Interviewer: The starting design is a 63-residue minibinder against the regulator of nucleoside diphosphate kinase from Flavobacterium.

The target is: MKYGGLVVEKKEYEIVKKITSKEAKAADRAQKIAIEKLLTELKSAKLLSSADMPSDAVRLNSTVTFVIADLFRKRFKIVSPEQSDIAQNKLSILSPMGLALFGYSQDDVVEWQFPSGPNTIRIIQVDQDN

The binder starts as: MDKEKAIKVLENITEDGYLKVLNELSKKGVPKIIVDPYYYLRDYEQLYYILEEYDVDIFEVLN

This is the structural model for those sequences.
């Protein structure tokens, strides 16, 4: 990890903890694993104000270009669950993939347990809304 | 296979059901690692197209 752990904006940290807590009871197994991994990583996350956030950290409303299993290049905006629209490349933060990416940074490699076995997500580029 | 009905089934698929789908696609020569990303993205339309391309009937697999 480029910054030694997750890097999360303080208000987004509170938002993510709240929405994952509400979703946990209804979550399917892939979401539960993703939520548990994220909550564990958040315990040691670097919490910064918006002004201090690195421009390459994955945040709510970041557009992320990533490669799955060294094969599939994807580009999605990470959005709140109510804004999700896969056809418009808007990926819910509560999807297993959204949960896996949050708080990581450009050039990080996320190791993940897929149903088919372990693999990687490589973060190629992070773009922020102005 | 009816697209709307198949997507609704995929939207409500259990992990056990999904693993059955993965196994059937694997028998048809589709590597599981190609399929998992779409499940994790919740891209059920793309999952439907993969099932159609490789002649896997989700209603038969899950019943």
């Amino acid at each position: 990890m480029k910054y030694g752990g997750l890097v999360v904006e303080k208000k987004e940290y509170e938002i993510v903890k709240k929405i994952t807590s509400k979703e946990a009871k209804a979550a399917d197994r892939a979401q539960k694993i993703a939520i548990e991994k994220l909550l564990t990583e958040l315990k040691s996350a670097k919490l910064l104000s918006s002004a201090d956030m690195p421009s390459d950290a994955v945040r709510l409303n970041s557009t992320v270009t990533f490669v799955i299993a060294d094969l599939f290049r994807k580009r999605f905006k990470i959005v709140s669950p109510e804004q999700s629209d896969i056809a418009q490349n808007k990926l819910s933060i509560l999807s297993p993939m959204g949960l896996a990416l949050f708080g990581y940074s450009q050039d990080d490699v996320v190791e993940w347990q897929f149903p088919s076995g372990p693999n990687t997500i490589r973060i190629i580029q992070v773009d922020q809304d102005n | 296979m009816d697209k709307e009905k198949a997507i609704k089934v995929l939207e409500n698929i259990t992990e056990d059901g999904y693993l059955k789908v993965l196994n059937e696609l694997s028998k048809k020569g589709v590597p599981k690692i190609i399929v998992d990303p779409y499940y994790y993205l919740r891209d059920y339309e793309q999952l439907y197209y993969i099932l159609e391309e490789y002649d896997v009937d989700i209603f038969e697999v899950l019943n």

How does it sit?

Designer: Mostly on its third helix. Binder I33, I34 and P37 lie along target I68, A69 and F72, while binder D36 hydrogen-bonds to target S116. Binder Y40 rests among target P96, M97, W112, F114 and P115, and binder L41 meets target K74, F76, L91 and M97. The second helix and the loop after the third add flanking contacts. These structures and all the outcomes are computed predictions of binding, not measurements.

Interviewer: What does E15Y do?

Designer: It is expected to make a stronger binder, and the variant becomes the parent, the design on which further substitutions are made. In the binder's second helix, E15 forms a salt bridge with target R29. Tyrosine gives up that charge pairing but stays against R29 and also reaches target A30 and P115. The ring's broader contact probably outweighs the lost bridge.

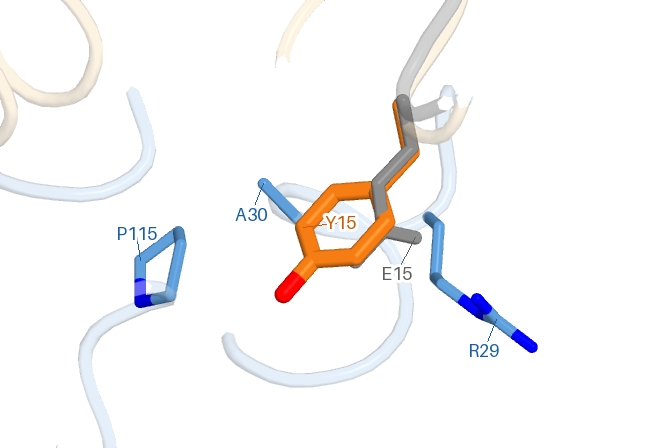
E15Y beside target R29, A30 and P115, with the old side chain in gray, the new one in orange and target residues in blue. The close-ups each come from a single predicted structure, whose polar contacts are dashed; some don't hold up in repeat predictions, and the text doesn't count them.

Interviewer: How does D43K fare?

Designer: It scores far below the parent, so D43 stays. This binder loop residue leans on target I86. With lysine there is no reliable predicted placement, so the contacts cannot tell us why reversing the charge costs so much.

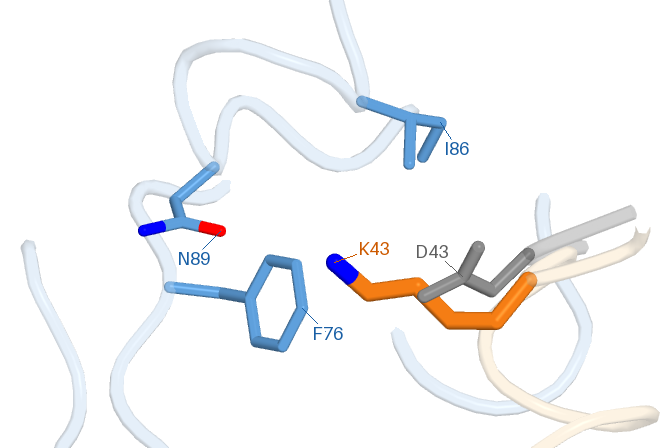
D43K with target F76, I86 and N89.

Interviewer: And P37A?

Designer: The calculation strongly favors it, and it is carried forward. Alanine touches target I68 and F72 just as proline does, so new partners don't account for the gain. The cause may lie within the binder's third helix. Proline lacks the backbone amide hydrogen used in helical hydrogen bonding, whereas alanine suits a helix well and may let it settle better against the target.

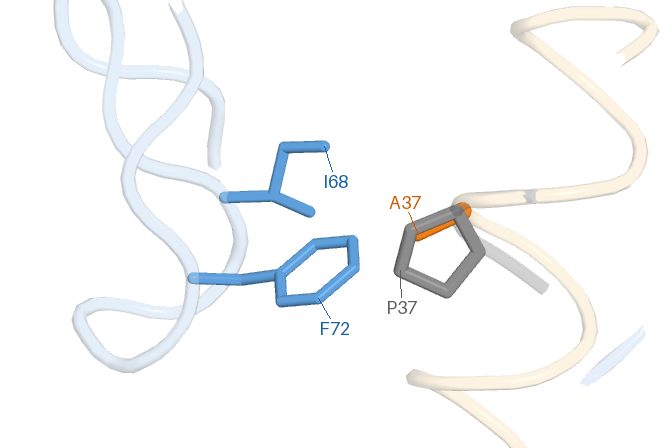
P37A next to target I68 and F72.

Interviewer: What happens with R42N?

Designer: The modelled interaction gets weaker, and the parent stands. From the binder's loop, R42 makes a salt bridge with target D28 and lies against target P96. The shorter, neutral asparagine loses both and touches target S95 instead. Binder Y39 picks up target A30, but that apparently doesn't replace the charge pair.

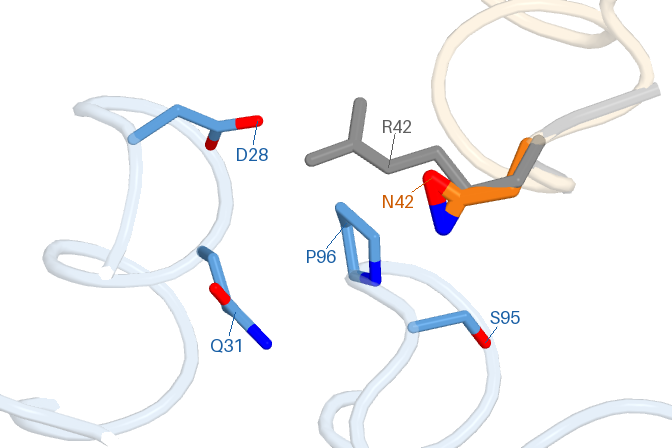
R42N with target D28, Q31, S95 and P96.

Interviewer: What about D36P?

Designer: It comes out behind in the prediction and is dropped. Binder D36, in the third helix, hydrogen-bonds to the backbone and side chain of target S116. Proline still touches target F114 and P115, but its side chain cannot make those bonds, which is a likely cause. The surroundings shift too: binder L19 gains target P115, while binder Y15, K32 and I33 lose target P115, S116 and N119, respectively.

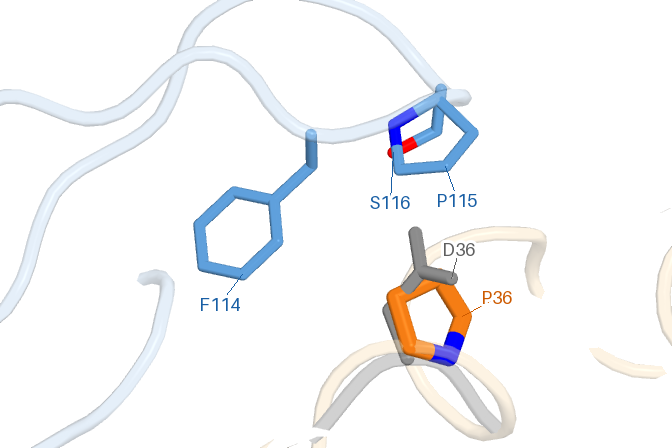
D36P beside target F114, P115 and S116.

Interviewer: How does L41R compare with the parent?

Designer: It is expected to be a much weaker binder and isn't kept. Leucine sits against a hydrophobic patch formed by target F76, L91 and M97. Arginine leaves that patch, lying along target F72 and K74 and hydrogen-bonding to the backbone of target R73. Binder Y40 also loses its hydrogen bonds to target M97 and W112, and binder D43 parts from target I86. A charge seems hard to accommodate here without unsettling the neighbors.

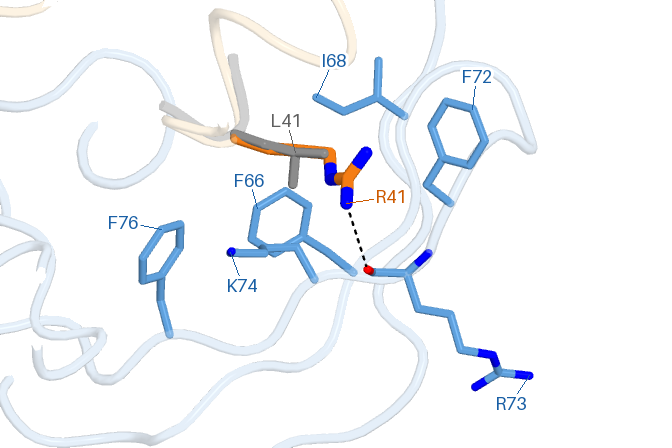
L41R, with the old binder laid onto the new pose, among target F66, I68, F72, R73, K74 and F76.

Interviewer: What does R42L give?

Designer: A variant that scores below the parent, so arginine remains. Leucine keeps the contact with target P96 and adds target S95, and binder Y39 again reaches target A30. Yet the salt bridge to target D28 is gone. Since a polar and a hydrophobic replacement both fall short, the positive charge is probably what matters.

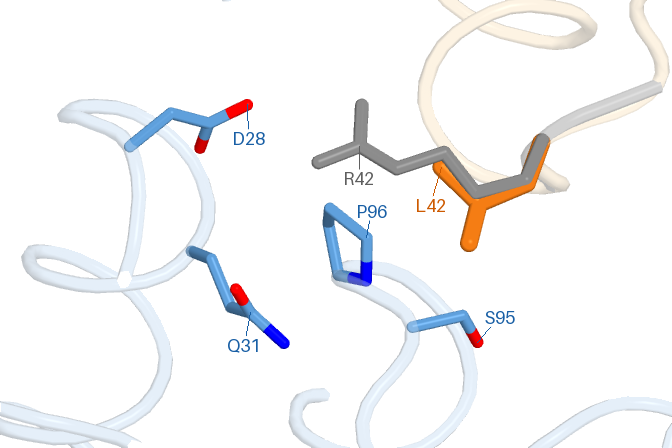
R42L with target D28, Q31, S95 and P96.

Interviewer: And L41H?

Designer: The calculation disfavors it, and the parent is unchanged. Unlike arginine, histidine stays on target F76, L91 and M97, while trading target K74 for F66. The patch is still occupied, so the difficulty may be that a flat, polar ring matches it less well than an aliphatic side chain.

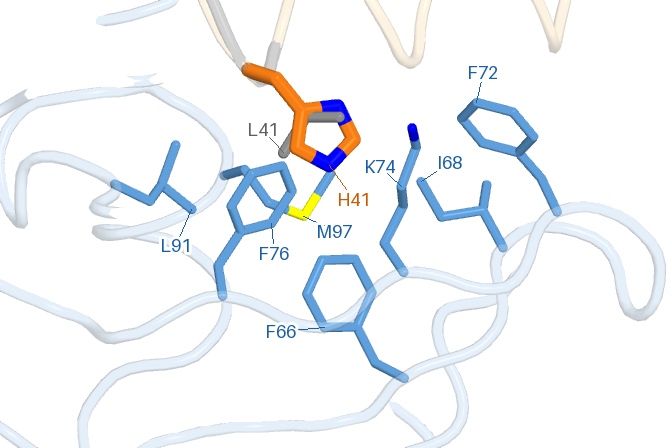
L41H among target F66, I68, F72, K74, F76, L91 and M97.

Interviewer: Where does Y40F land?

Designer: About level with the parent, which keeps its tyrosine. In the parent, binder Y40 hydrogen-bonds to target W112 and touches target A30. Phenylalanine loses both interactions, and binder A37 slips off target F72. However, the ring still lies among target P96, M97, W112, F114 and P115, and the backbone hydrogen bond to M97 survives. That suggests the hydroxyl contributes little.

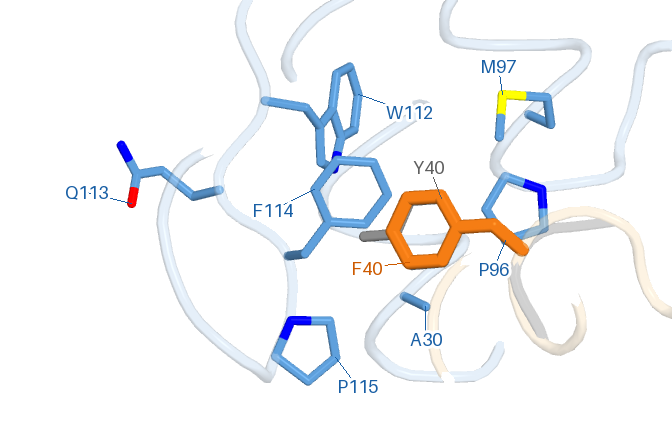
Y40F among target A30, P96, M97, W112, Q113, F114 and P115.

Interviewer: What happens with L41I?

Designer: The modelled interaction gets stronger, and this variant is the new parent. Isoleucine holds on to target F76, L91 and M97 and lets go of target K74. Over in the second helix, binder L22 now meets target P115 and S116. Isoleucine is hydrophobic like leucine but branches closer to the backbone, which may seat the binder a little differently and bring that helix in.

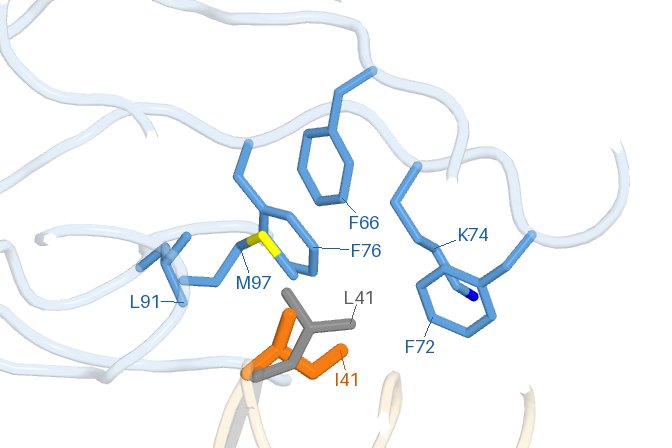
L41I with target F66, F72, K74, F76, L91 and M97.

Interviewer: How about D43W?

Designer: The prediction hardly moves, so it isn't adopted. Tryptophan keeps target I86 and extends to target F76, and binder I41 also gains I86. The added contact brings no evident benefit. It does suggest that a negative charge isn't required at this loop position, even though lysine fares so poorly.

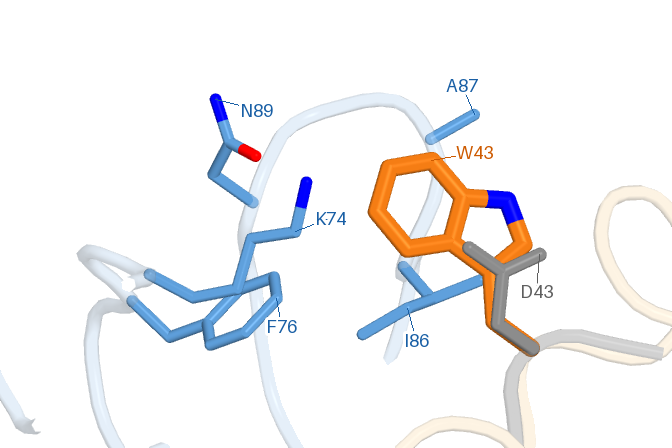
D43W near target K74, F76, I86, A87 and N89.

Interviewer: What does A37F do?

Designer: It comes out far behind in the prediction, and alanine stays. In the current parent, binder A37 touches just target F72. Phenylalanine also reaches target F66, I68, K74, F76 and M97, but binder Y38 loses target F72 and binder Y40 loses target A30. The bulky ring probably acts as a wedge where the helix needs to lie close. Touching more residues need not mean fitting better.

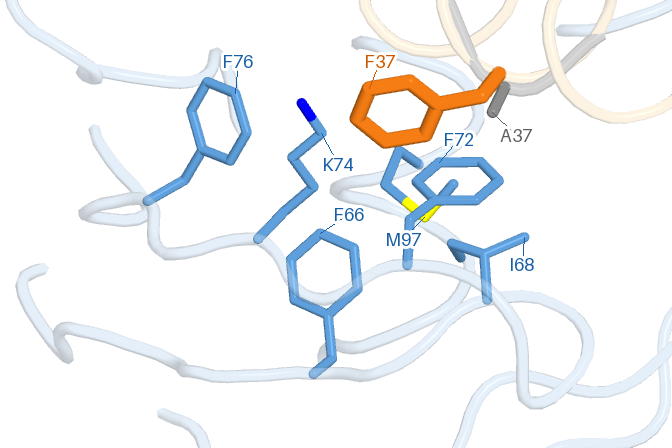
A37F among target F66, I68, F72, K74, F76 and M97.

Interviewer: And L19E?

Designer: It scores about the same as the parent and is left out. Binder L19, in the second helix, only grazes target P115, and glutamate finds no lasting partner. Binder Y15 loses P115 as well, without apparent cost. Position 19 seems too peripheral for this change to matter.

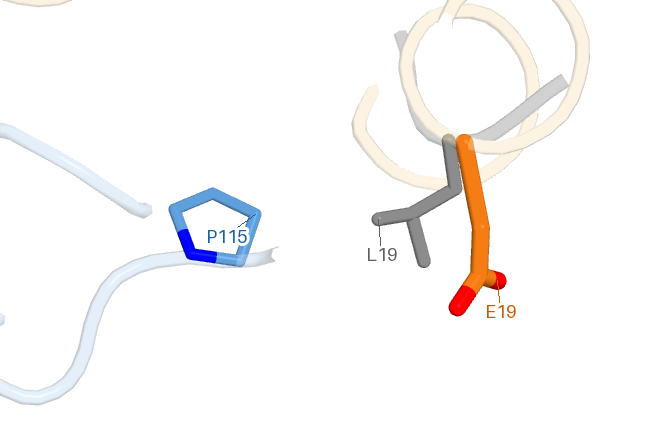
L19E with target P115.

Interviewer: How does Y15R fare?

Designer: The calculation has no real preference, so Y15 remains. Tyrosine lies against target R29 and P115, while arginine keeps only R29 and puts a positive charge close to it. One might expect a penalty from that repulsion, and the contacts don't explain why none appears.

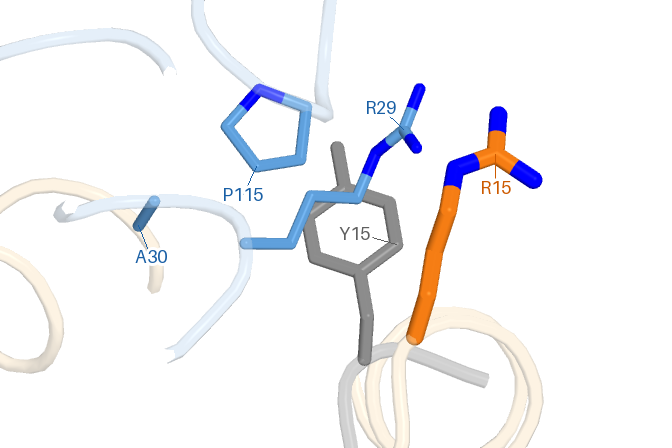
Y15R beside target R29, A30 and P115.

Interviewer: What about Y40R?

Designer: The modelled interaction gets much weaker, and the variant is set aside. Arginine preserves the backbone hydrogen bond to target M97 and still touches target P96, M97, W112 and F114. It loses target A30, P115 and the hydrogen bond to W112. Elsewhere, binder D36 gains packing against target S116, and binder I33 loses target A69. Phenylalanine does without the W112 bond at no clear cost, so the likelier cause is putting a flexible, charged chain where an aromatic ring fills hydrophobic surroundings.

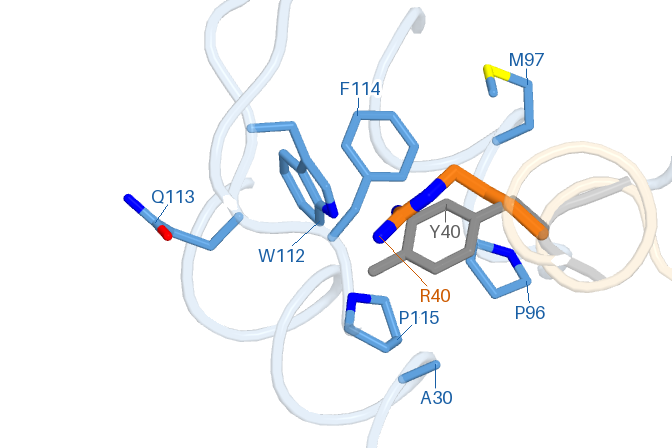
Y40R among target A30, P96, M97, W112, Q113, F114 and P115.

Interviewer: And K32T?

Designer: Predicted binding is essentially unchanged, and the parent keeps K32. That lysine, in the binder's third helix, rests against target S116, which the shorter threonine only brushes. The contact seems to contribute little.

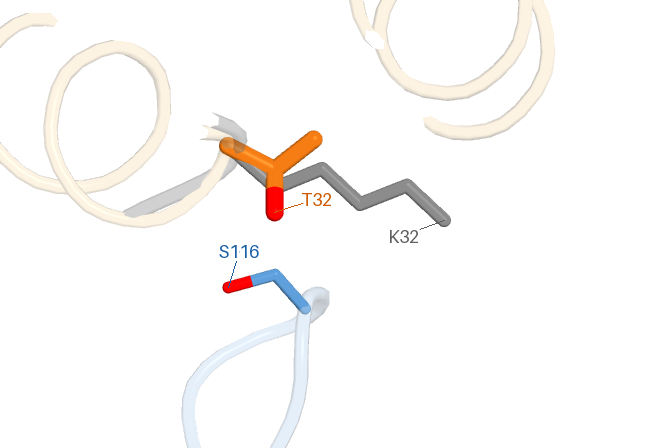
K32T next to target S116.

Interviewer: Which design is best overall?

Designer: E15Y+P37A+L41I. It is expected to be a much stronger binder than the starting design, and its interface is predicted with confidence.

Its sequence is: MDKEKAIKVLENITYDGYLKVLNELSKKGVPKIIVDAYYYIRDYEQLYYILEEYDVDIFEVLN

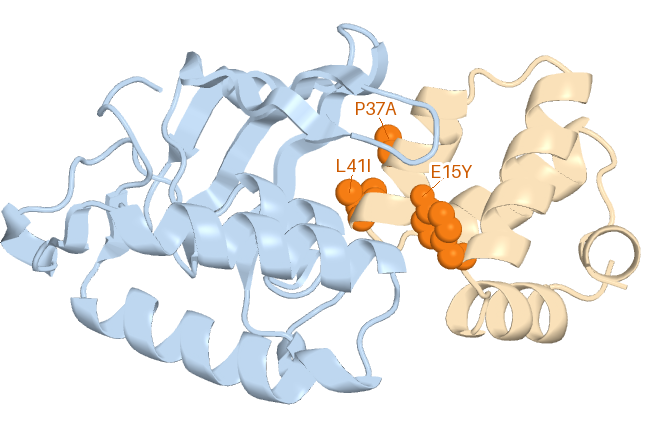
The whole final complex, with the target in pale blue, the binder in pale orange and the side chains of E15Y+P37A+L41I as orange spheres.

Interviewer: What does this target want from a binder?

Designer: The predictions favor a closely seated helix with a hydrophobic face. At binder position 37, that means a small, helix-friendly alanine against target F72. Position 40 suits an aromatic ring, tyrosine or phenylalanine, among target P96, M97, W112, F114 and P115. Position 41 suits an aliphatic side chain on target F76, L91 and M97, with isoleucine the best of those tried.

Around that core, they favor binder D36 for hydrogen bonds to target S116 and binder R42 for the salt bridge to target D28. At binder position 15, tyrosine comes out ahead of glutamate, and arginine does about as well as tyrosine. Positions 19 and 32 tolerate the substitutions tried, and 43 accepts aspartate or tryptophan.

On the binder, the predictions argue against proline at 36 or 37, a bulky ring at 37, arginine at 40 or 41, histidine at 41, losing the charge at 42, and lysine at 43.